Researcher: A tyrosine on one of the target's strands lies against several binder side chains at once. The target is a Cupin 2 conserved barrel domain-containing protein, possibly just one domain of it, and the binder is a nanobody.

Target sequence: MTPLGPPPAPGGSVHLLRMAAGTRIGSHTHPSAEYVRLLVGELETGGRRVGAGTSWHTPAGCAQGPHVAISDVQLLTVRLGPMGAFAEGG

Starting nanobody: QVQLVESGGGLVQPGGSLRLSCAASRSLYDFELLGWYRQAPGKERESVASHFIDFPPDYADSVKGRFTISRDNAKNTVYLQMNSLKPEDTAVYYCTTVDEEGYKFSWGQGTQVTVSS

The predicted pose of the binder on its target:
């Protein structure tokens, strides 16, 4: 995961996540609401296949994923608060 | 770079209302996120109200039902309507945006809200 810009003060983050084709991130939750936009590539998420331009929103504490990169992908992720135990993809 | 200017803060009694404004130097349609954060003295900055494009607003639990985020796209202005204010709402309030070009939070200078009897 490549952080974009300087890390914010506690309370939010923006990350550019890169996944090589075949990479999988298992189903997970965050303590803060999260917005994701698929910038490049194709991804399977929660059993549905999506392409560049797709976005989704996960309220705090709700599960998302699993995510499987169909091609090389880049994701913009925005979290409103602490990330918790979020692990870097790939 | 986007410029964000907050206004509308002030001193108000508990139970009162204020409306904060944030004028942006670019079209609001450019942003993935429009939001308000606040920081009380000695505390970490926290999300108050946020509006991710195409999704319903997110609110901190402490402000749900009392605060409303809104926008006027023609004026490139984001608002925070704050009702039923409490002393614990005392903080500097910051407008923020995120877009695909910068991939970071951009912040205004902040506006002080003080709730005191």
């Amino acid at each position: 995961m490549t952080p974009l810009g300087p890390p914010p003060a506690p309370g939010g983050s923006v990350h550019l996540l890169r996944m090589a084709a075949g990479t999988r991130i298992g189903s997970h939750t965050h303590p803060s609401a999260e917005y994701v936009r698929l910038l490049v590539g194709e991804l399977e998420t929660g059993g549905r296949r999506v392409g560049a331009g797709t976005s989704w929103h996960t309220p705090a504490g709700c599960a998302q994923g699993p995510h499987v990169a169909i091609s090389d992908v880049q994701l913009l992720t925005v979290r409103l608060g602490p990330m918790g135990a979020f692990a870097e993809g790939g | 770079q986007v410029q964000l200017v907050e206004s509308g803060g002030g001193l108000v009694q508990p139970g009162g209302s204020l409306r904060l404004s944030c004028a942006a130097s670019r079209s609001l349609y450019d942003f993935e996120l429009l939001g308000w954060y606040r920081q009380a003295p000695g505390k970490e900055r926290e999300s108050v109200a946020s509006h991710f494009i195409d999704f319903p607003p997110d609110y901190a639990d402490s402000v749900k039902g009392r605060f409303t985020i809104s926008r006027d796209n023609a004026k490139n202005t984001v608002y925070l309507q704050m009702n039923s204010l409490k002393p614990e709402d005392t903080a500097v309030y910051y407008c923020t945006t995120v877009d695909e070009e910068g991939y970071k939070f951009s912040w205004g200078q902040g506006t002080q809200v003080t709730v005191s009897s």

How does the nanobody sit on that tyrosine?

Modeller: All structures and binding effects here are computed, not measured. Numbering is sequential along each chain, with no antibody scheme. The tyrosine is target Y35, contacted by CDR1 and CDR2, while CDR3 lies over target V14, L39, L76 and V78. Each variant is compared with the parent, the best design so far.

Researcher: What about K to F at position 104, in CDR3? The lysine only grazes target V14.

Modeller: It is predicted to impair binding severely, and no reliable pose emerges. So faint a contact doesn't explain the loss.

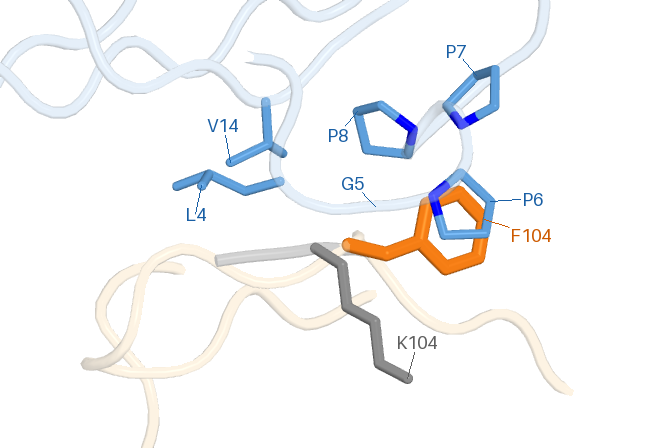
K to F at position 104 near target P8 and V14, with the old side chain gray, the new one orange and target residues blue. In every panel, a dashed line is a polar contact in that particular model; only those that persist from model to model count as bonds in the text.

Researcher: Take D to E at position 58 with F to Y at position 105. D58, in CDR2, hydrogen-bonds to target H57 and touches L80. F105, in CDR3, lies on target G12, S13 and V14.

Modeller: That is a large predicted loss, with no trustworthy pose. The added hydroxyl may fit poorly, but the edits can't be separated.

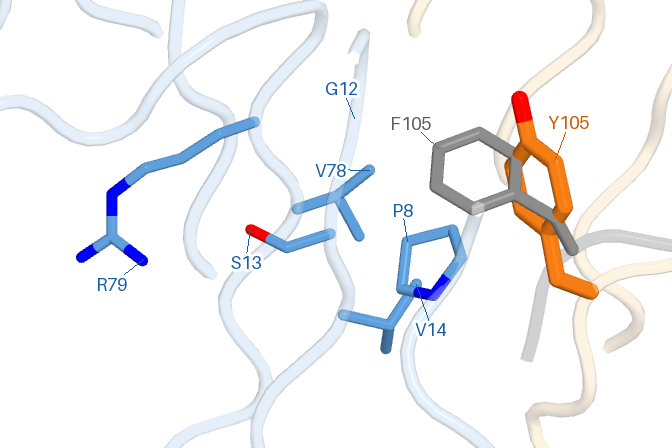
F to Y at position 105, laid onto the parent's pose, near target G12, S13 and V14.

Researcher: And L to H at position 33, where the CDR1 leucine rests against target L80?

Modeller: The calculation strongly disfavors it, and the placement is uncertain. A polar ring is probably a poor partner for the target's leucine.

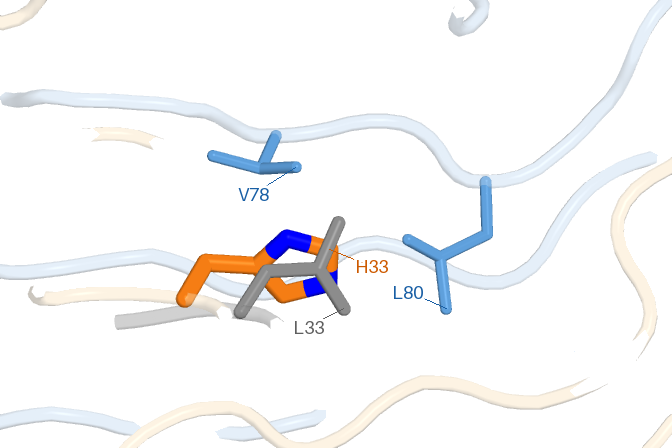
L to H at position 33, beside target V78 and L80.

Researcher: In CDR2, consider I to S at position 53 with F to Y at position 55. Both original residues touch target Y35, and F55 also meets target S55, W56 and H57.

Modeller: The pair is expected to hurt badly and gives no dependable pose. Both edits add polarity to a packed surface, though either could be responsible.

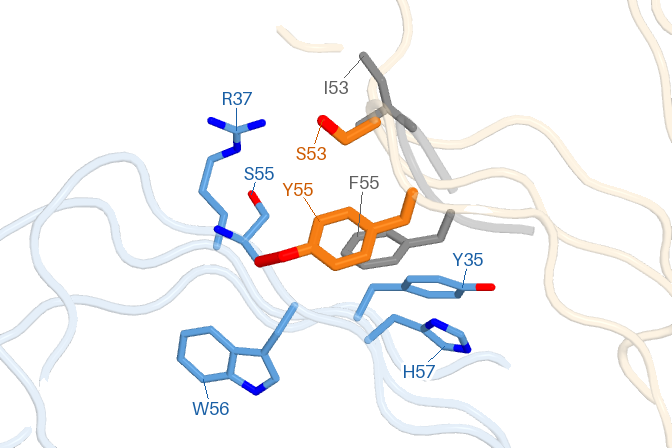
I to S at position 53 and F to Y at position 55, near target Y35, R37 and W56.

Researcher: What does V to I at position 98 do? This CDR3 valine contacts target V14 and V78.

Modeller: It is predicted to impair binding, with the pose left unresolved. There may be little room for another carbon.

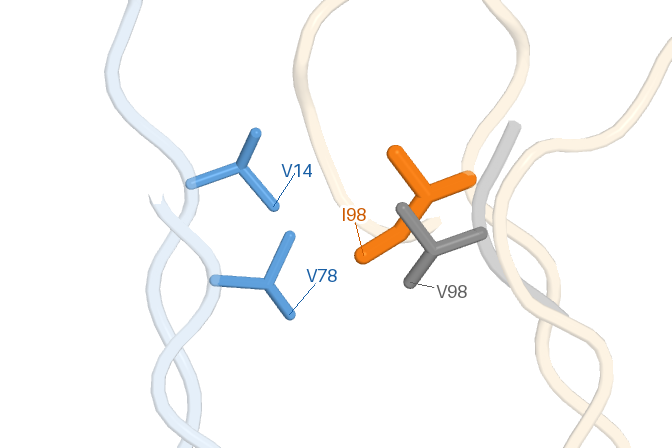
V to I at position 98, by target V14 and V78.

Researcher: How about F to L at position 55 with D to P at position 58? The phenylalanine spans target Y35 and S55 through H57, and the aspartate bonds to target H57.

Modeller: A large loss is predicted, without a credible pose. Proline removes the acid and constrains the backbone, but this variant doesn't isolate it.

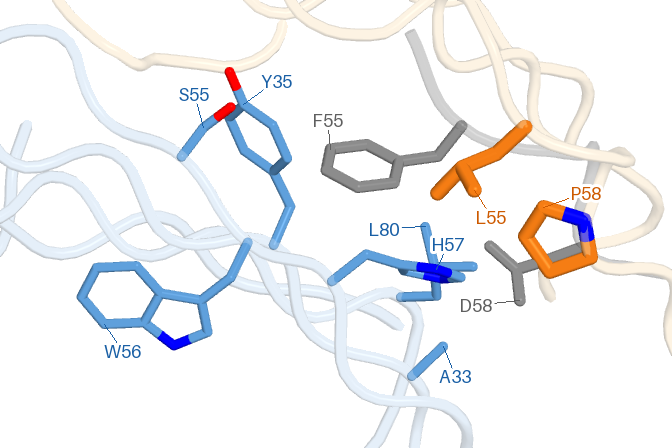
F to L at position 55 and D to P at position 58, laid onto the parent's pose, near target Y35, H57 and L80.

Researcher: Suppose F to L at position 55 comes with I to L at position 53, so both these contacts with target Y35 change.

Modeller: This is predicted to improve binding, and it becomes the parent. L53 lies against target R37, while L55 keeps target Y35, S55 and W56. Binder L33 and the backbone of P56 now reach target Y35, and F52 reaches target R37. Binder E32 leaves target Y35, and Y37 loses its hydrogen bond to target G11. The leucines may let the loop settle differently, with the credit belonging to the pair.

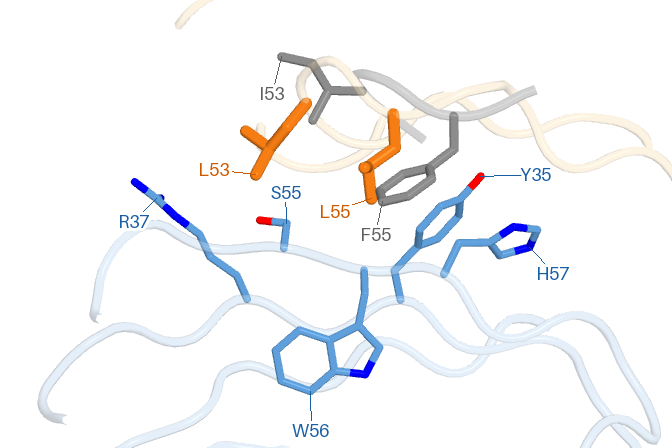
I to L at position 53 and F to L at position 55, near target Y35, R37 and W56.

Researcher: What about Y to Q at position 103, in CDR3? In this parent, the ring lies on target L16 and L76.

Modeller: The calculation favors it, so it is carried forward. Glutamine only brushes target V14 and L16, but binder F52 gains target V36, and E100 gains target L39. Removing the ring perhaps lets other residues sit closer.

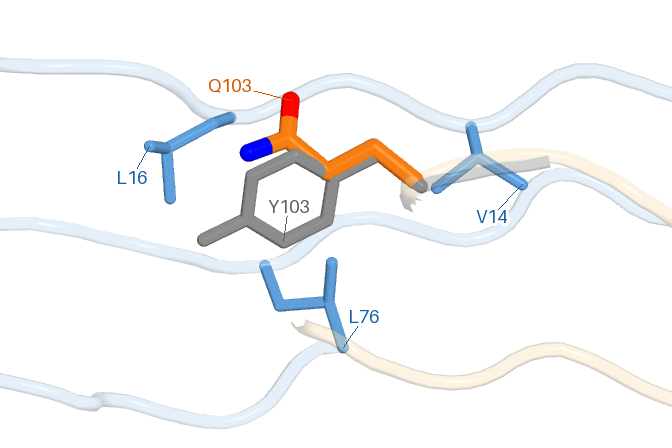
Y to Q at position 103, near target V14, L16 and L76.

Researcher: And F to Q at position 105, where the ring covers target G12, S13, V14 and V78?

Modeller: Here the predicted loss is large, and no convincing pose remains. That patch probably needs a broad nonpolar face.

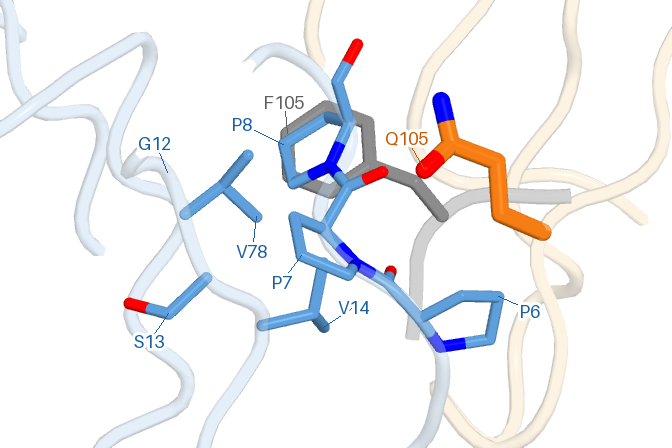
F to Q at position 105, near target G12, S13, V14 and V78.

Researcher: Consider D to N at position 58. The aspartate still bonds to target H57 and touches L80.

Modeller: It is expected to hurt severely, leaving the pose undetermined. Asparagine is similar in size but neutral, which suggests that the charge matters.

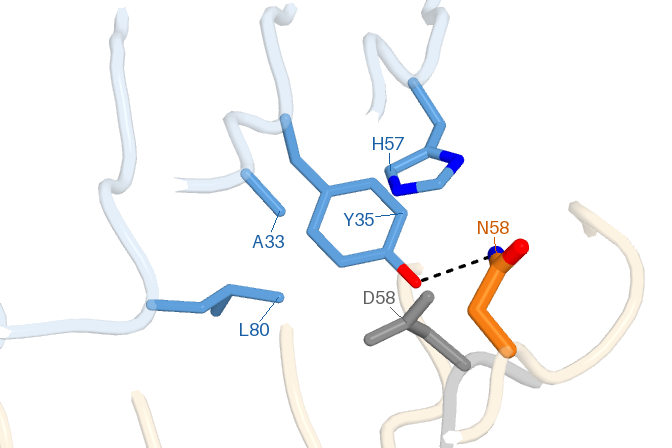
D to N at position 58, near target Y35, H57 and L80.

Researcher: What of P to S at position 57, a CDR2 residue that just skims target Y35?

Modeller: Predicted binding is essentially unchanged, and the parent stays. Serine makes the same faint contact, so the proline ring seems dispensable.

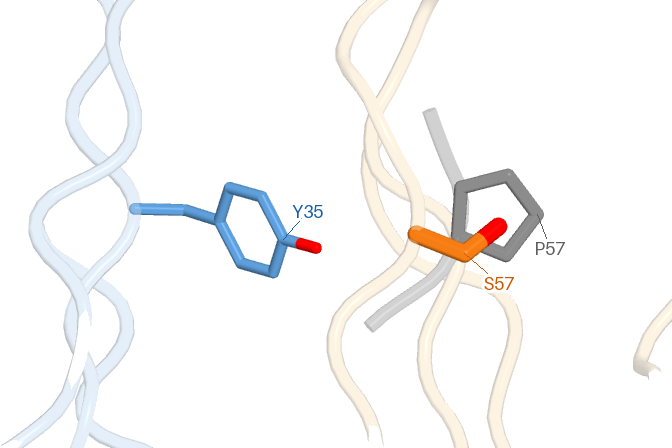
P to S at position 57, near target Y35.

Researcher: How does V to I at position 98 fare in this parent? The valine still meets target V14 and V78.

Modeller: The calculation disfavors it. Isoleucine keeps those partners and binder S47 gains target L80, but binder E32, F52 and E100 lose target L76, V36 and L39, respectively. The extra bulk may prop the surfaces apart, which fits the earlier result too.

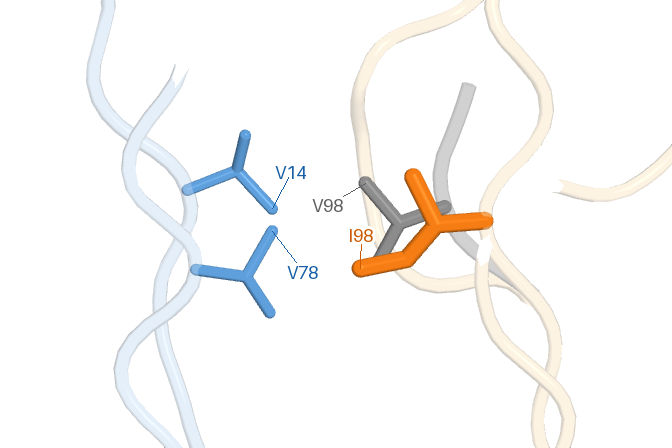
V to I at position 98, against target V14 and V78.

Researcher: And P to L at position 56, in CDR2? The proline has only a marginal contact with target Y35.

Modeller: That is a predicted loss. Leucine finds no stable partner, and although binder S50 gains target Y35, D58 loses its bond to target H57. This proline may help shape the loop.

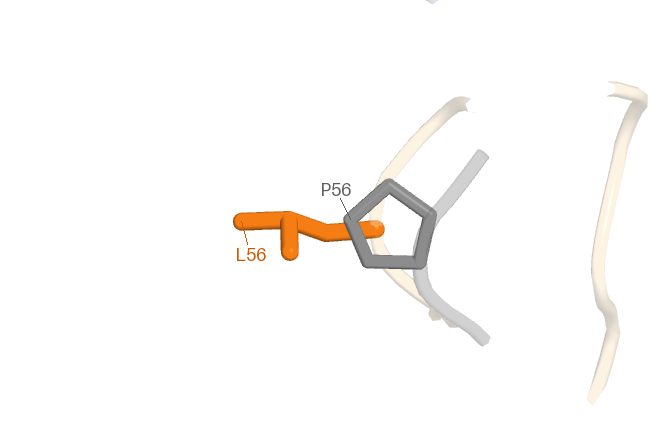
L replacing P at position 56, with no target residue close enough to draw.

Researcher: Take L to W at position 53, where the leucine leans on target R37.

Modeller: Tryptophan is predicted to impair binding. It still contacts target R37, but again binder S50 gains target Y35 while D58 loses its bond to target H57. The large ring may shift CDR2.

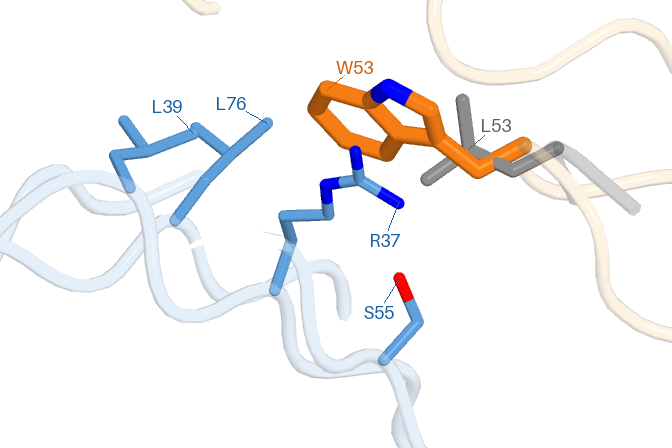
L to W at position 53, near target R37, L39 and L76.

Researcher: What about D to E at position 58 alone? The aspartate's partners remain target H57 and L80.

Modeller: This edit is expected to help, and it joins the parent. Glutamate lies against target Y35 and H57, and binder S50 gains target Y35. The hydrogen bond to target H57 is gone, so it isn't indispensable. Longer reach with the same charge may explain the gain. It also casts suspicion on the tyrosine at 105 in the earlier pair, though that parent differed.

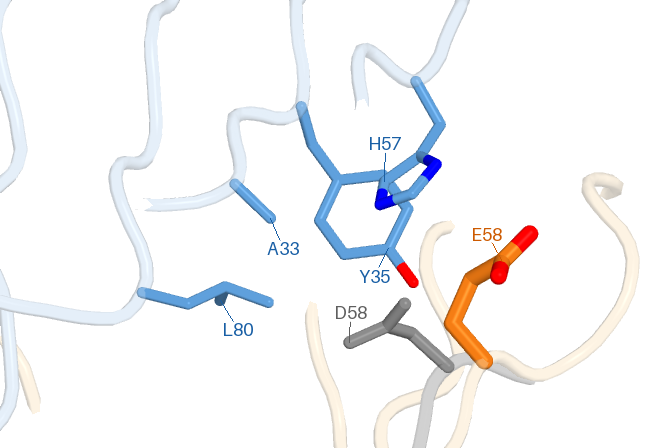
D to E at position 58, near target Y35, H57 and L80.

Researcher: Consider F to K at position 52 with F to Y at position 105. F52, in CDR2, contacts target Y35, V36, R37, S55 and V78, while F105 covers target G12 through V14 and V78.

Modeller: The calculation strongly disfavors the pair and settles on no reliable pose. Lysine would put positive charge near target R37, but the tyrosine could also contribute.

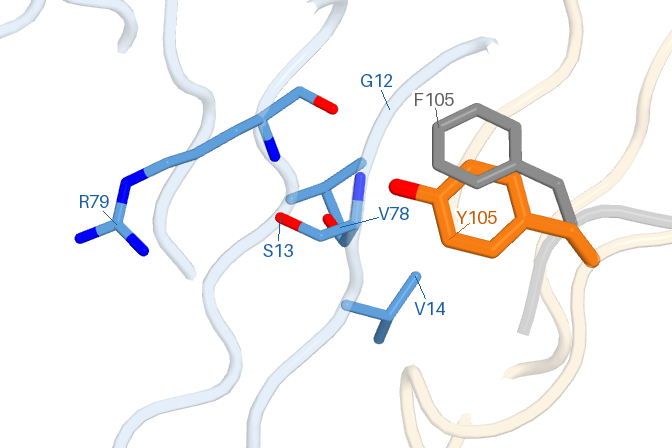
F to Y at position 105, laid onto the parent's pose, near target G12, V14 and V78.

Researcher: And L to S at position 55 with Q to Y at position 103? The leucine touches target Y35, S55 and W56, and the glutamine grazes target V14 and L16.

Modeller: Together they bring a large predicted loss and an uncertain placement. Serine offers less nonpolar surface, and tyrosine undoes a favored edit, so both may cost something.

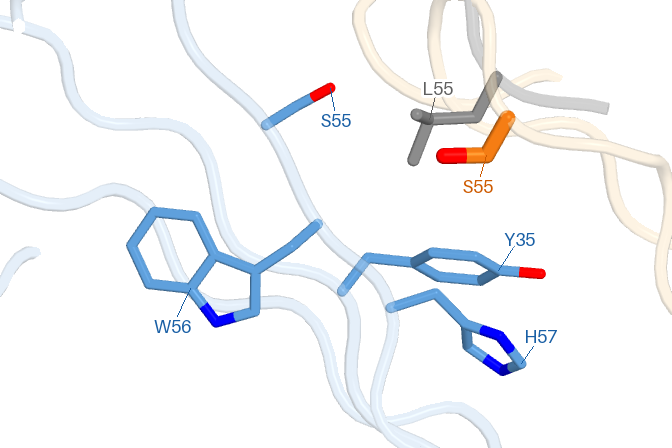
L to S at position 55, near target Y35, S55 and W56.

Researcher: What does E to K at position 100 do? This CDR3 glutamate rests on target L39.

Modeller: It is expected to hurt. Lysine hardly reaches target R37, and binder E32, F52 and V98 lose target L76, V36 and V78, respectively. Repulsion from the arginine is a plausible cause.

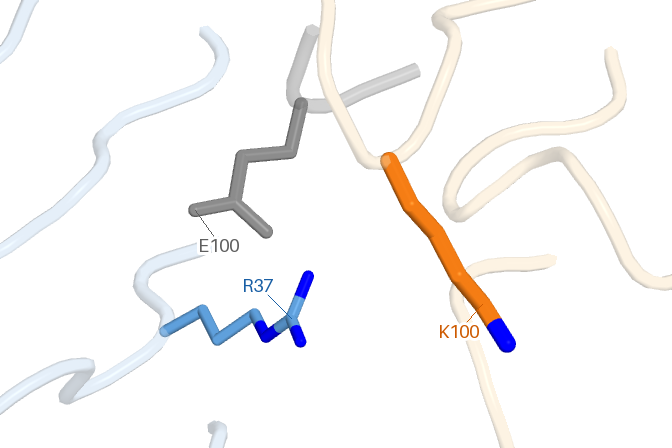
E to K at position 100, with the parent laid onto the new pose, near target R37.

Researcher: And E to D at position 32, where the CDR1 glutamate touches target L76?

Modeller: The calculation is neutral on it, so the parent is kept. Aspartate retains target L76 and forms a salt bridge with target R37. That may bring no net benefit because pairing charges costs them contact with water.

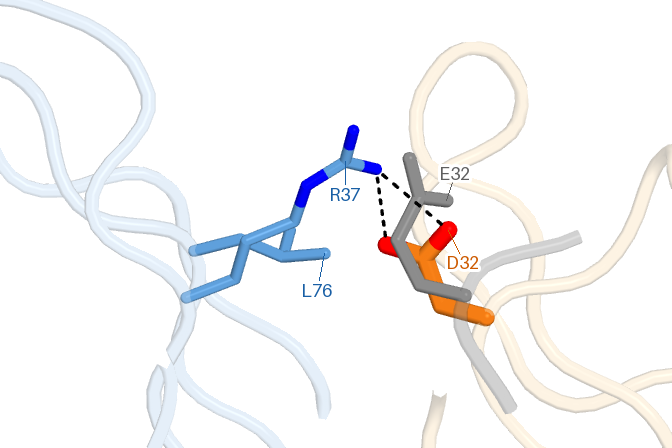
E to D at position 32, near target R37 and L76.

Researcher: Which design comes out best?

Modeller: The one carrying I to L at position 53, F to L at position 55, D to E at position 58 and Y to Q at position 103. It is predicted to bind far better than the start, with moderate confidence in its modelled interface.

Its sequence: QVQLVESGGGLVQPGGSLRLSCAASRSLYDFELLGWYRQAPGKERESVASHFLDLPPEYADSVKGRFTISRDNAKNTVYLQMNSLKPEDTAVYYCTTVDEEGQKFSWGQGTQVTVSS

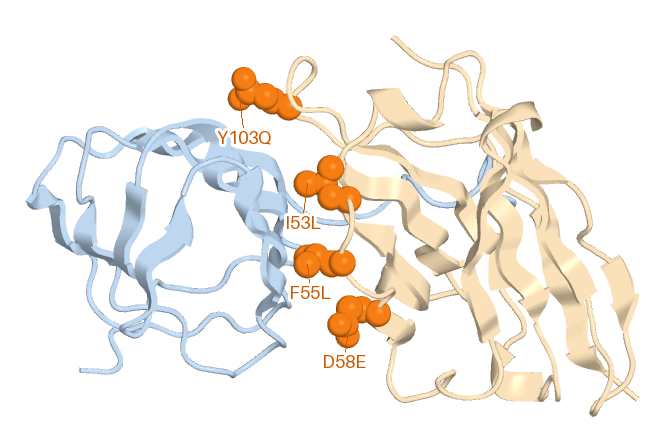
The whole final complex, with the target pale blue, the binder pale orange and side chains that differ from the start as orange spheres.

Researcher: So what does this target want from a binder?

Modeller: The predictions favor close, mostly nonpolar packing around target Y35 and across target V14 and V78. On the binder, that means leucine at 33, phenylalanine retained at 52, and leucines at 53 and 55 as a pair, with proline at 56. CDR3 does best with compact valine at 98, phenylalanine at 105 and glutamine instead of tyrosine at 103. Acids are favored at 58, preferably glutamate, and at 100, while either acid serves at 32.

The predictions argue against extra bulk at 53 or 98, phenylalanine at 104, polar replacements at 33 or 105, a neutral amide at 58, and positive charge near target R37.